# Mutating a nanobody against an integron gene cassette protein

The target is a bacterial integron gene cassette protein.

Target sequence: MLNKSGFVEVIYMAKHEFGIMMDAPQQGKRYDEYEPWKYACISVDDAYLESVVERLTSIDFYWHTLSVKGKGLAYCGVTLVPPCSLKAFIDVIADNSELSELKKLLEKALSNNKWVIHYGL

Starting nanobody, numbered sequentially rather than by an antibody scheme: EVQLVESGGGLVQPGGSLTLSCAASGFTFSTYAMAWYRQAPGKKRELVAGISTRGTAFYADSVKGRFTISRDNAKNSVYLQMNSLRAEDTAVYYCAADRGGPLLVPSAIDYWGQGTLVTVSS

The predicted pose of the binder on its target:
């Protein structure tokens, strides 16, 4: 047996990227380029986010631009998380130990009143 | 002008296999995430599989290990290989396209196909 509970397969599993935006998103700009290094993103395995993605659909985000408000993450796109939505996001993931690094990133963004960018799959 | 045309549906025995195809036209295929959704009678339309513009695939738990999504940008097509089919896979299967959006939110999908019926029956 080459795998134990599929953990070896995780090496190539899809990942989401989350980073703190030092400057707020620009009005009129569409964020399409895959640039996780620009925001010092952390990587979050899709398997860990998949378990909470439905609960995030009650939270207001923006998809690619400030002109497109959406509920929950743009799973295969770019999500812009406004500071006012960070507490709700943190609350959804608060008890999930697998998302503790993401929680710390969101808490840092919240305390500094910064936006977060998310790159989906 | 935009079209998503599904094909490959039909009647198949439990344990059998079927390949669905979706041919796209009228938009720049390579810039769209693609998905297969399905809807059984009396049920909500549900995601089956998706594939990002970067080729990253993901699946509903009920089909993992049995279904494989793929895309061919040169042919503007997305495919769903369905193996080990079960009665509960009986549904109309819809091709969906979404330009960099959530893909998991049906109301935000840019384009839908007309659907192709898959019936799994002994």
């Amino acid at each position: 047996m080459l795998n134990k509970s599929g953990f070896v397969e995780v090496i190539y599993m899809a990942k989401h990227e989350f980073g703190i935006m030092m400057d707020a998103p620009q009005q009129g700009k569409r964020y399409d380029e895959y640039e996780p290094w620009k925001y010092a993103c952390i990587s979050v395995d899709d398997a860990y986010l998949e378990s909470v993605v439905e609960r995030l659909t009650s939270i207001d985000f923006y998809w690619h631009t400030l002109s497109v408000k959406g509920k929950g993450l743009a799973y295969c796109g770019v999500t812009l998380v406004p500071p006012c939505s960070l507490k709700a996001f943190i609350d959804v993931i608060a008890d999930n130990s697998e998302l503790s690094e993401l929680k710390k990133l969101l808490e840092k963004a919240l305390s500094n009143n910064k936006w977060v960018i998310h790159y989906g799959l | 002008e935009v079209q998503l045309v599904e094909s490959g549906g039909g009647l198949v025995q439990p344990g059998g296999s079927l390949t669905l195809s979706c041919a796209a036209s009228g938009f720049t295929f390579s810039t769209y995430a693609m998905a297969w959704y399905r809807q059984a009678p009396g049920k909500k339309r549900e995601l089956v599989a998706g594939i990002s513009t970067r080729g990253t695939a993901f699946y509903a738990d009920s089909v993992k290990g049995r279904f494989t999504i793929s895309r061919d940008n040169a042919k503007n097509s997305v495919y769903l290989q369905m193996n080990s089919l079960r009665a509960e896979d009986t549904a109309v299967y819809y091709c969906a396209a979404d330009r960099g959006g959530p893909l998991l939110v049906p109301s935000a999908i840019d384009y839908w196909g007309q659907g192709t019926l898959v019936t799994v029956s002994s």

The structures and outcomes here are all computed, so a prediction, not an assay, decides how each mutant ranks.

## 1. L103D

L103D leaves the nanobody a far weaker predicted binder than the starting design, which remains the incumbent. Binder L103 sits in CDR3 and rests against C76, in a loop of the target. With aspartate there, no reliable pose emerges. Leucine and aspartate have a similar branched shape, so the likely trouble is chemistry: a nonpolar contact gives way to a charge that is costly to take out of water.

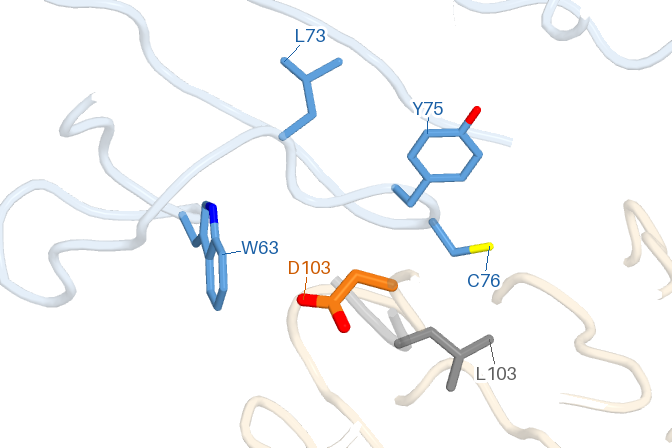
L103D near target W63, L73, Y75 and C76, with the old side chain in gray, the new one in orange and target residues in blue. These views use one predicted model apiece and draw its polar contacts as dashes; the text counts only contacts that most of the models share.

## 2. R99Q

The thing to know about R99Q is that it leaves the predicted interaction about where it was, so the incumbent stays. Binder R99, in CDR3, lies close to another positive charge, target R30. Glutamine removes that pairing but makes no consistent contact of its own. Relieving a repulsion looks attractive on paper, but this one apparently costs little.

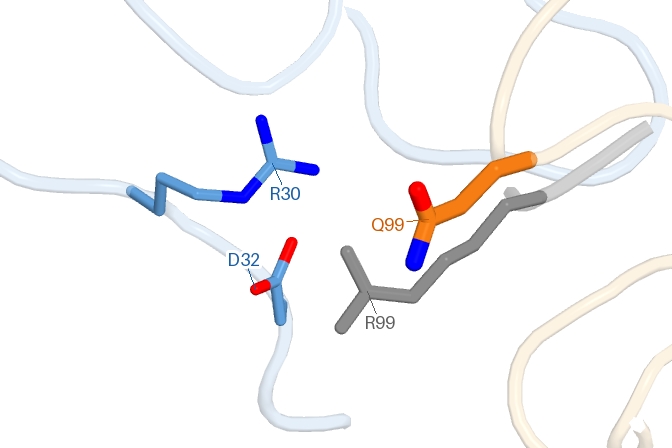
R99Q, shown with target R30 and D32.

## 3. S52Q

With S52Q applied, predicted binding is sharply reduced, and the mutation is dropped. Binder S52, in CDR2, nestles against target C76 and L121 and hydrogen bonds to the backbone of L121, the last residue of the target chain shown. The mutant cannot be placed with confidence. Glutamine can form hydrogen bonds too, but its amide sits much farther out, so it probably overshoots the partner and crowds the site.

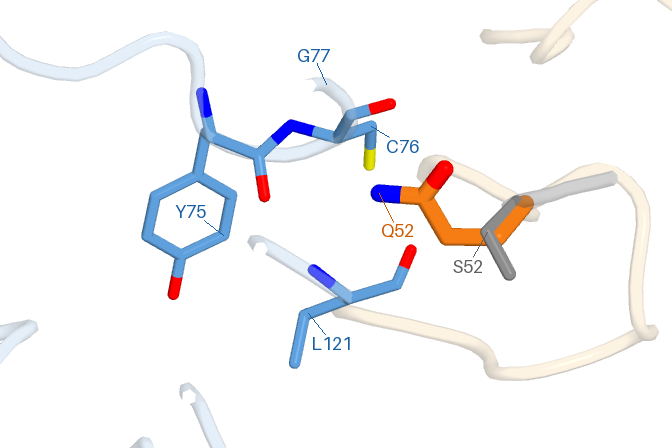
S52Q laid onto the earlier design's pose, with target Y75, C76, G77 and L121.

## 4. P102W

P102W makes for a weaker predicted binder, and the incumbent keeps its proline. Binder P102, in CDR3, lies against W63 on a target strand. A second tryptophan could in principle stack with it, but the modelled complex is too uncertain to support any such contact. The large indole may simply be more than this part of the loop can accommodate.

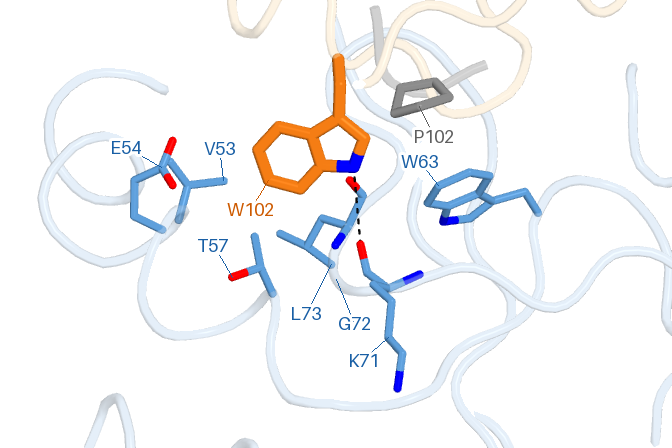
P102W among target residues including V53, E54, T57, W63 and K71.

## 5. P102Y

What matters about P102Y is that it weakens the computed interaction, so it is also set aside. The proline's contact with target W63 gives way to a complex with no dependable arrangement. Tyrosine is somewhat smaller than tryptophan and offers a hydroxyl, yet it also falls short. An aromatic neighbour on the target evidently does not guarantee room for a ring on the binder.

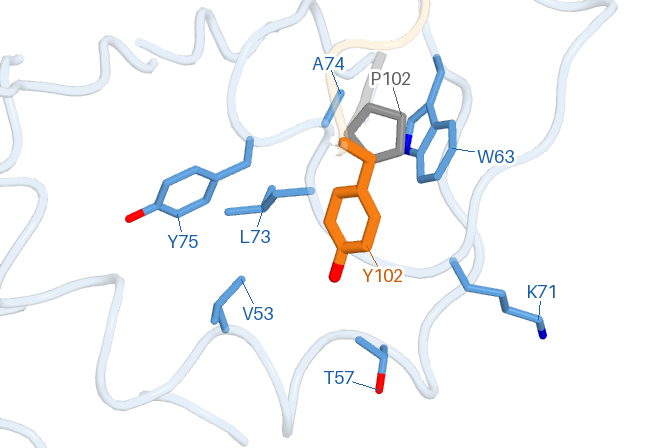
P102Y with target residues including V53, T57, W63, K71 and Y75.

## 6. F58S

With F58S in place, binding is expected to fall steeply, and the incumbent stands. Binder F58, in CDR2, spans target Y75, C76 and L121, a patch formed by residues far apart in sequence. The serine mutant has no trustworthy pose. A short polar side chain presumably cannot cover the largely nonpolar surface that the phenyl ring does.

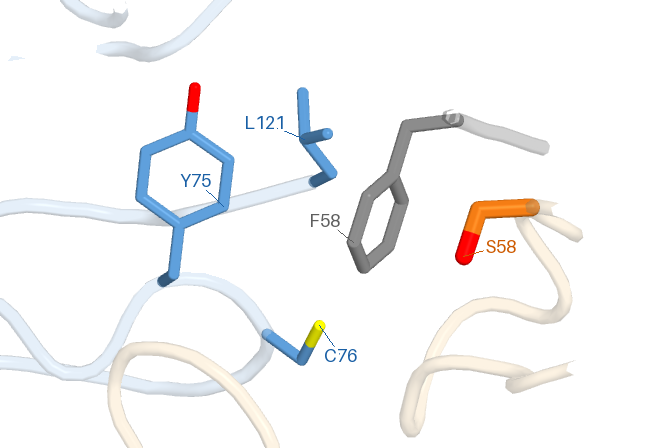
F58S beside target Y75, C76 and L121.

## 7. P102L

P102L leaves the nanobody a weaker binder in the prediction and is not kept. Leucine is nonpolar and might seem a fair substitute for proline against target W63, but the placement of the binder again becomes uncertain. So the difficulty at binder position 102 extends beyond aromatic rings. Added bulk is a plausible common cause.

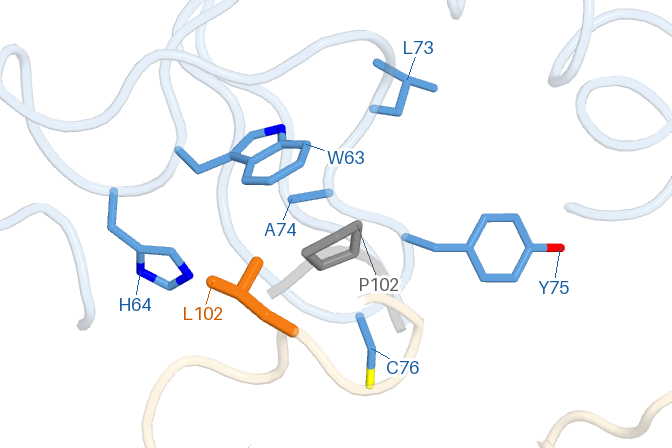
P102L with target W63, H64 and L73 through C76.

## 8. G100S

The point about G100S is that it hardly changes the predicted interaction, so glycine stays in the incumbent. Binder G100, in CDR3, uses its backbone to hydrogen bond with target H64. Serine only grazes target W63, H64, A74 and G77. The position seems to tolerate a side chain, though this one gets too little purchase to make a difference.

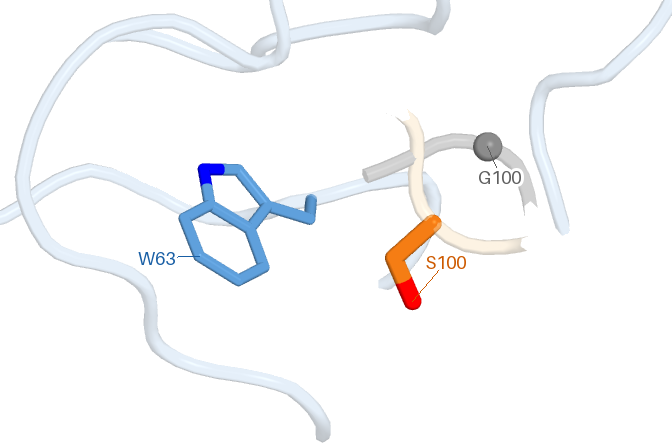
G100S near target W63, with the old binder laid onto the new pose.

## 9. F58Y

With F58Y applied, modelled binding is greatly reduced, and phenylalanine is retained. The only addition is a hydroxyl on the ring that lies against target Y75, C76 and L121, yet the mutant has no convincing pose. The hydroxyl may lack room, or be buried without a partner, but there are no reliable contacts to settle which. A substitution that is conservative by the usual rules can still be drastic at an interface.

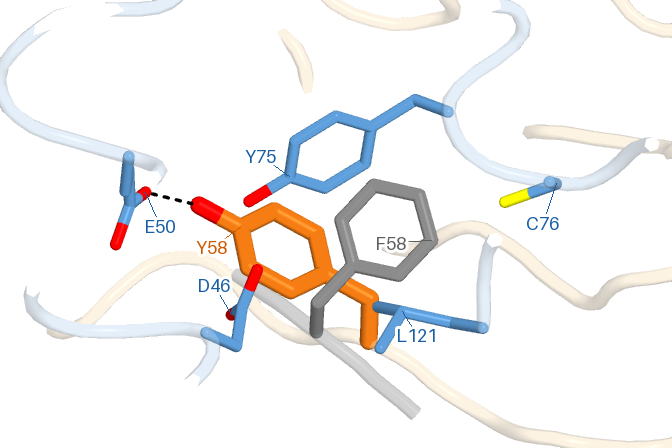
F58Y with target D46, E50, Y75, C76 and L121.

## 10. G101I

G101I yields a far weaker predicted binder, leaving the incumbent unchanged. Binder G101, in CDR3, makes a backbone-to-backbone hydrogen bond with target C76, which requires the two chains to approach closely. With isoleucine, the prediction no longer settles on a docking position. A bulky, beta-branched side chain probably blocks that approach or disfavors a backbone shape that glycine adopts easily.

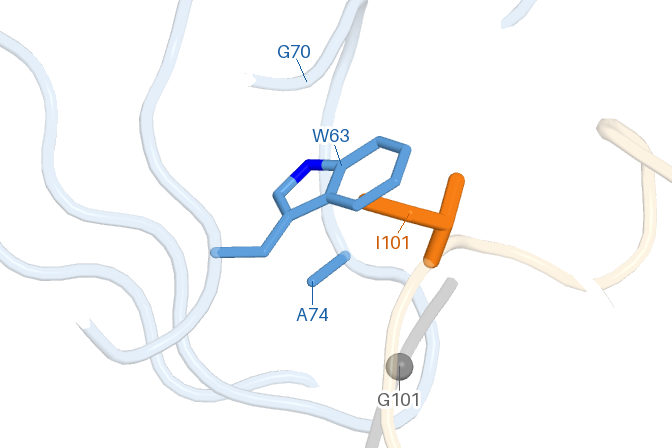
G101I laid onto the earlier design's pose, with target W63, G70 and A74.

## 11. S52T

The thing to know about S52T is that it weakens the modelled interaction, so serine stays. Threonine keeps a hydroxyl that could bond to the backbone of target L121, but adds a methyl group where serine already touches target C76 and L121. The resulting pose is unreliable. The loss is milder than with glutamine, which fits a snug site with little tolerance for extra volume.

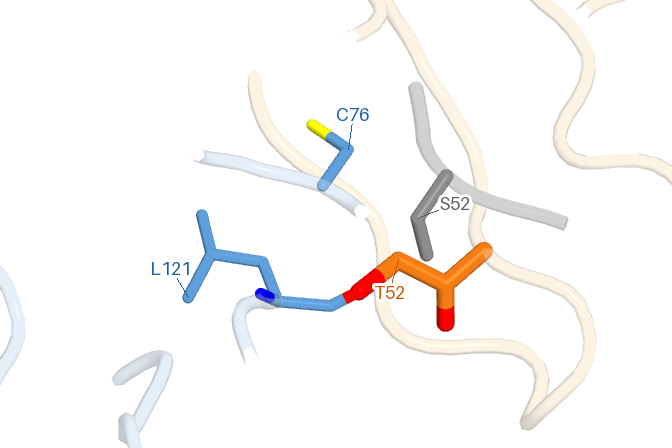
S52T next to target C76 and L121.

## 12. P102M

With P102M applied, binding is predicted to drop a long way, and the incumbent holds. In place of the proline's contact with target W63, there is once more no well-defined complex. Even a flexible, unbranched side chain fares badly here, in keeping with a limit on size. The contacts do not explain why methionine does worse than the larger aromatics.

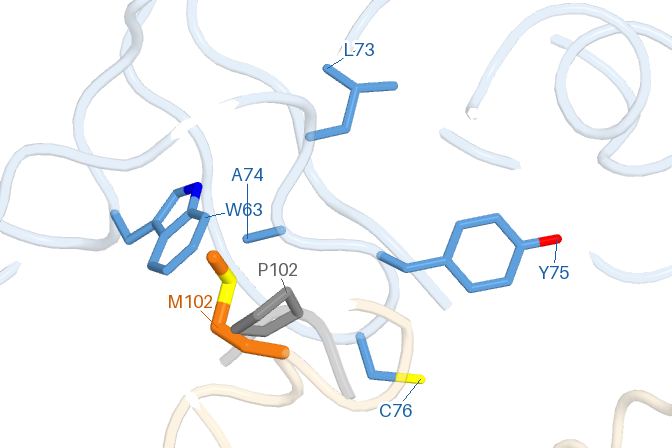
P102M laid onto the earlier design's pose, with target W63 and L73 through C76.

## 13. G100N

G100N leaves the nanobody a far stronger predicted binder, and this mutant becomes the incumbent. Binder N100 keeps the backbone hydrogen bond that glycine made to target H64. It also hydrogen bonds to target R30 and settles against target W63 and H64. Next door, binder R99 now leans on target R30 as well.

The comparison with serine is useful, since that side chain only brushes the surface. Asparagine reaches farther and carries a flat amide whose oxygen can accept a hydrogen bond from arginine. The gain probably comes from putting a polar group at a suitable distance while filling space that glycine leaves empty.

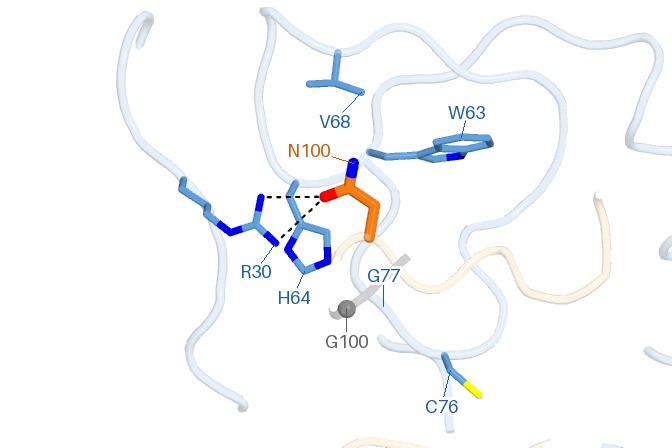
G100N with target R30, W63, H64, V68, C76 and G77.

## 14. P102G

What matters about P102G is that it strengthens the predicted interaction, making G100N+P102G the incumbent. The contacts alone do not explain this. Glycine only skims target W63, where proline rested against it, and binder N100 loses its backbone hydrogen bond to target H64.

One reading is that removing the proline ring lets CDR3 sit more comfortably, whereas tryptophan, tyrosine, leucine and methionine remove the ring but bring bulk of their own. Bear in mind that those mutants lack N100, so the comparison is imperfect.

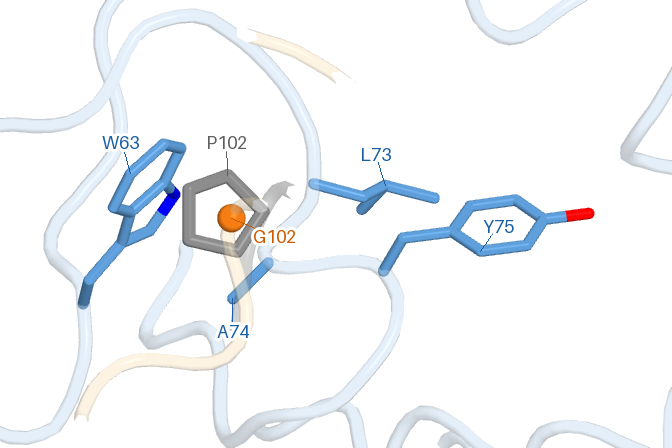
P102G with target W63, L73, A74 and Y75.

## 15. L104H

With L104H applied, predicted binding is enhanced, and the incumbent becomes G100N+P102G+L104H. Going into this mutation, binder L104 in CDR3 touches V53 on a target helix and Y75 on a target loop. Histidine keeps the same partners, so no new contact accounts for the gain. Its flat ring may suit the tyrosine better, or its polarity may suit a partly exposed spot, but both ideas are conjecture.

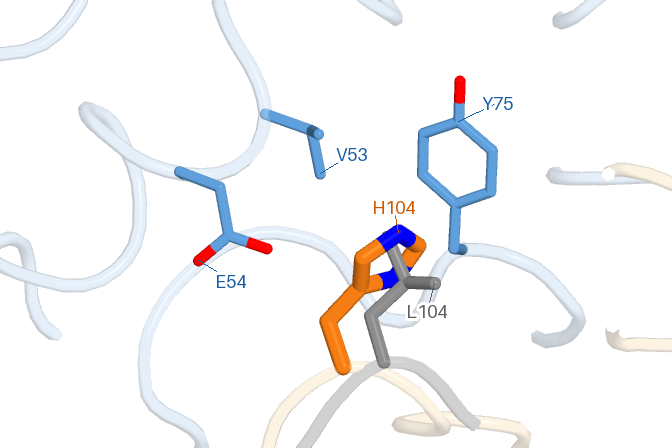
L104H beside target V53, E54 and Y75.

## 16. R99L

R99L leaves the nanobody about as good a predicted binder as the incumbent and is not carried forward. Binder R99 at this stage lies against target R30 and hydrogen bonds to it through the backbone, despite their like charges. Leucine preserves the packing, while both the hydrogen bond and the charge pairing disappear. Those changes may offset each other. Together with R99Q, this suggests that the side chain at position 99 matters little.

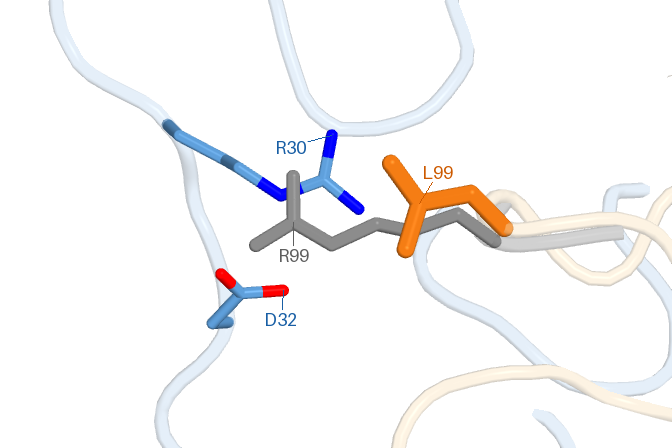
R99L, shown with target R30 and D32.

## 17. F58Q

The point about F58Q is that it severely weakens the computed interaction, so the incumbent keeps F58. Here there is a pose to inspect: glutamine still reaches target Y75 and L121 but loses the ring's contact with target C76. A polar amide is probably a poor replacement for a broad nonpolar face. Serine, tyrosine and glutamine differ widely in size, yet each adds polarity to this patch and each ranks far lower.

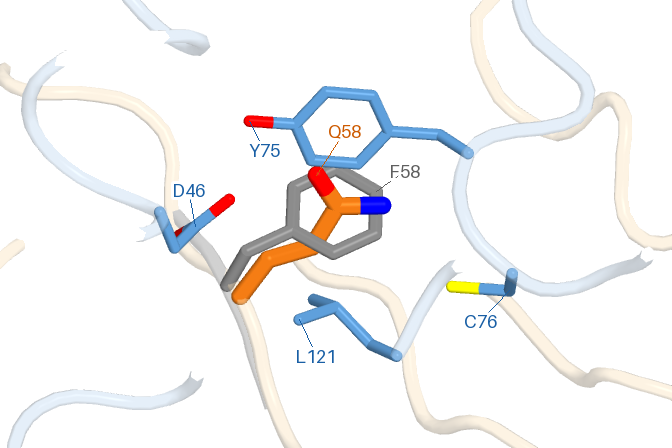
F58Q with target D46, Y75, C76 and L121.

## 18. A108I

With A108I applied, binding is expected to be reduced, and alanine stays. Binder A108, in CDR3, touches target W63, and isoleucine does the same without picking up another partner. The contacts give no clear cause. The larger, branched side chain may nudge the loop out of position where a methyl group already suffices.

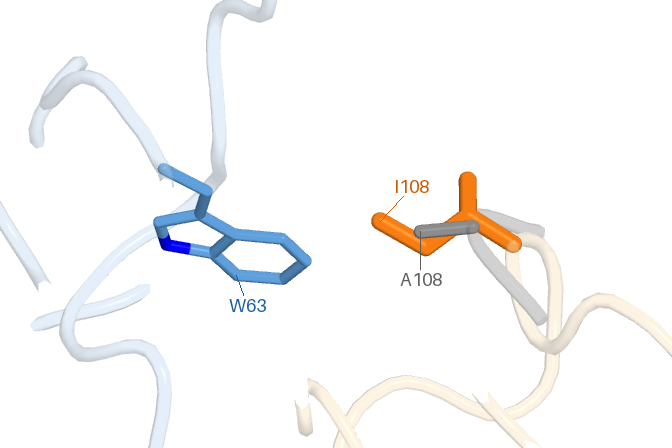
A108I next to target W63.

## What this target wants from a binder

The best design in the series is G100N+P102G+L104H, which ranks far above the start and has a confidently predicted interface.

Final sequence: EVQLVESGGGLVQPGGSLTLSCAASGFTFSTYAMAWYRQAPGKKRELVAGISTRGTAFYADSVKGRFTISRDNAKNSVYLQMNSLRAEDTAVYYCAADRNGGLHVPSAIDYWGQGTLVTVSS

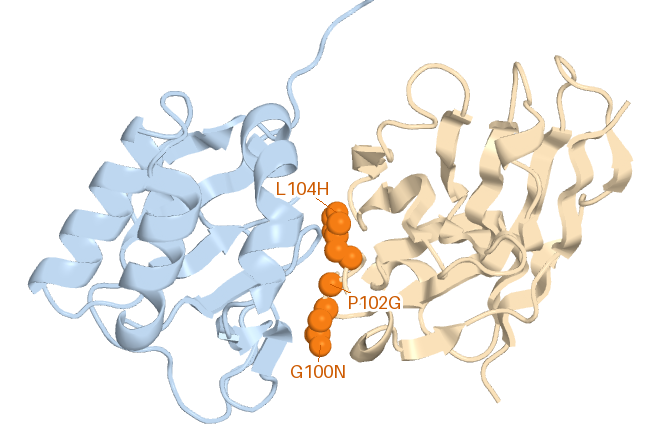
The whole final complex, with the target in pale blue, the binder in pale orange and the positions changed by G100N+P102G+L104H as orange spheres.

In CDR2, the predictions favor a close fit to target Y75, C76 and L121. That means phenylalanine at binder position 58 to cover the patch, and a small serine at 52 to hydrogen bond with the backbone of target L121. Even tyrosine at 58 or threonine at 52 lowers predicted binding.

In CDR3, they favor asparagine at 100, which gives the largest gain and links target R30 with W63 and H64. Glycine is preferred at 101, whose backbone bonds to target Y75 and C76 in the final design, and also at 102, at least alongside N100. Nonpolar leucine at 103 suits target C76, histidine at 104 suits target V53 and Y75, and a small alanine at 108 suits target W63.

Binder position 99 accepts either replacement tried, with no clear benefit from removing its charge. Binder R54, T56 and V105 also contact the target, and binder K64 forms a salt bridge with target E50, but their importance is untested.

The changes to avoid, on these predictions, are added bulk at binder positions 52, 101, 102 and 108, polar groups at 58, and aspartate at 103. Above all, the predictions favor meeting target W63 with compact residues over surrounding it with larger hydrophobic ones.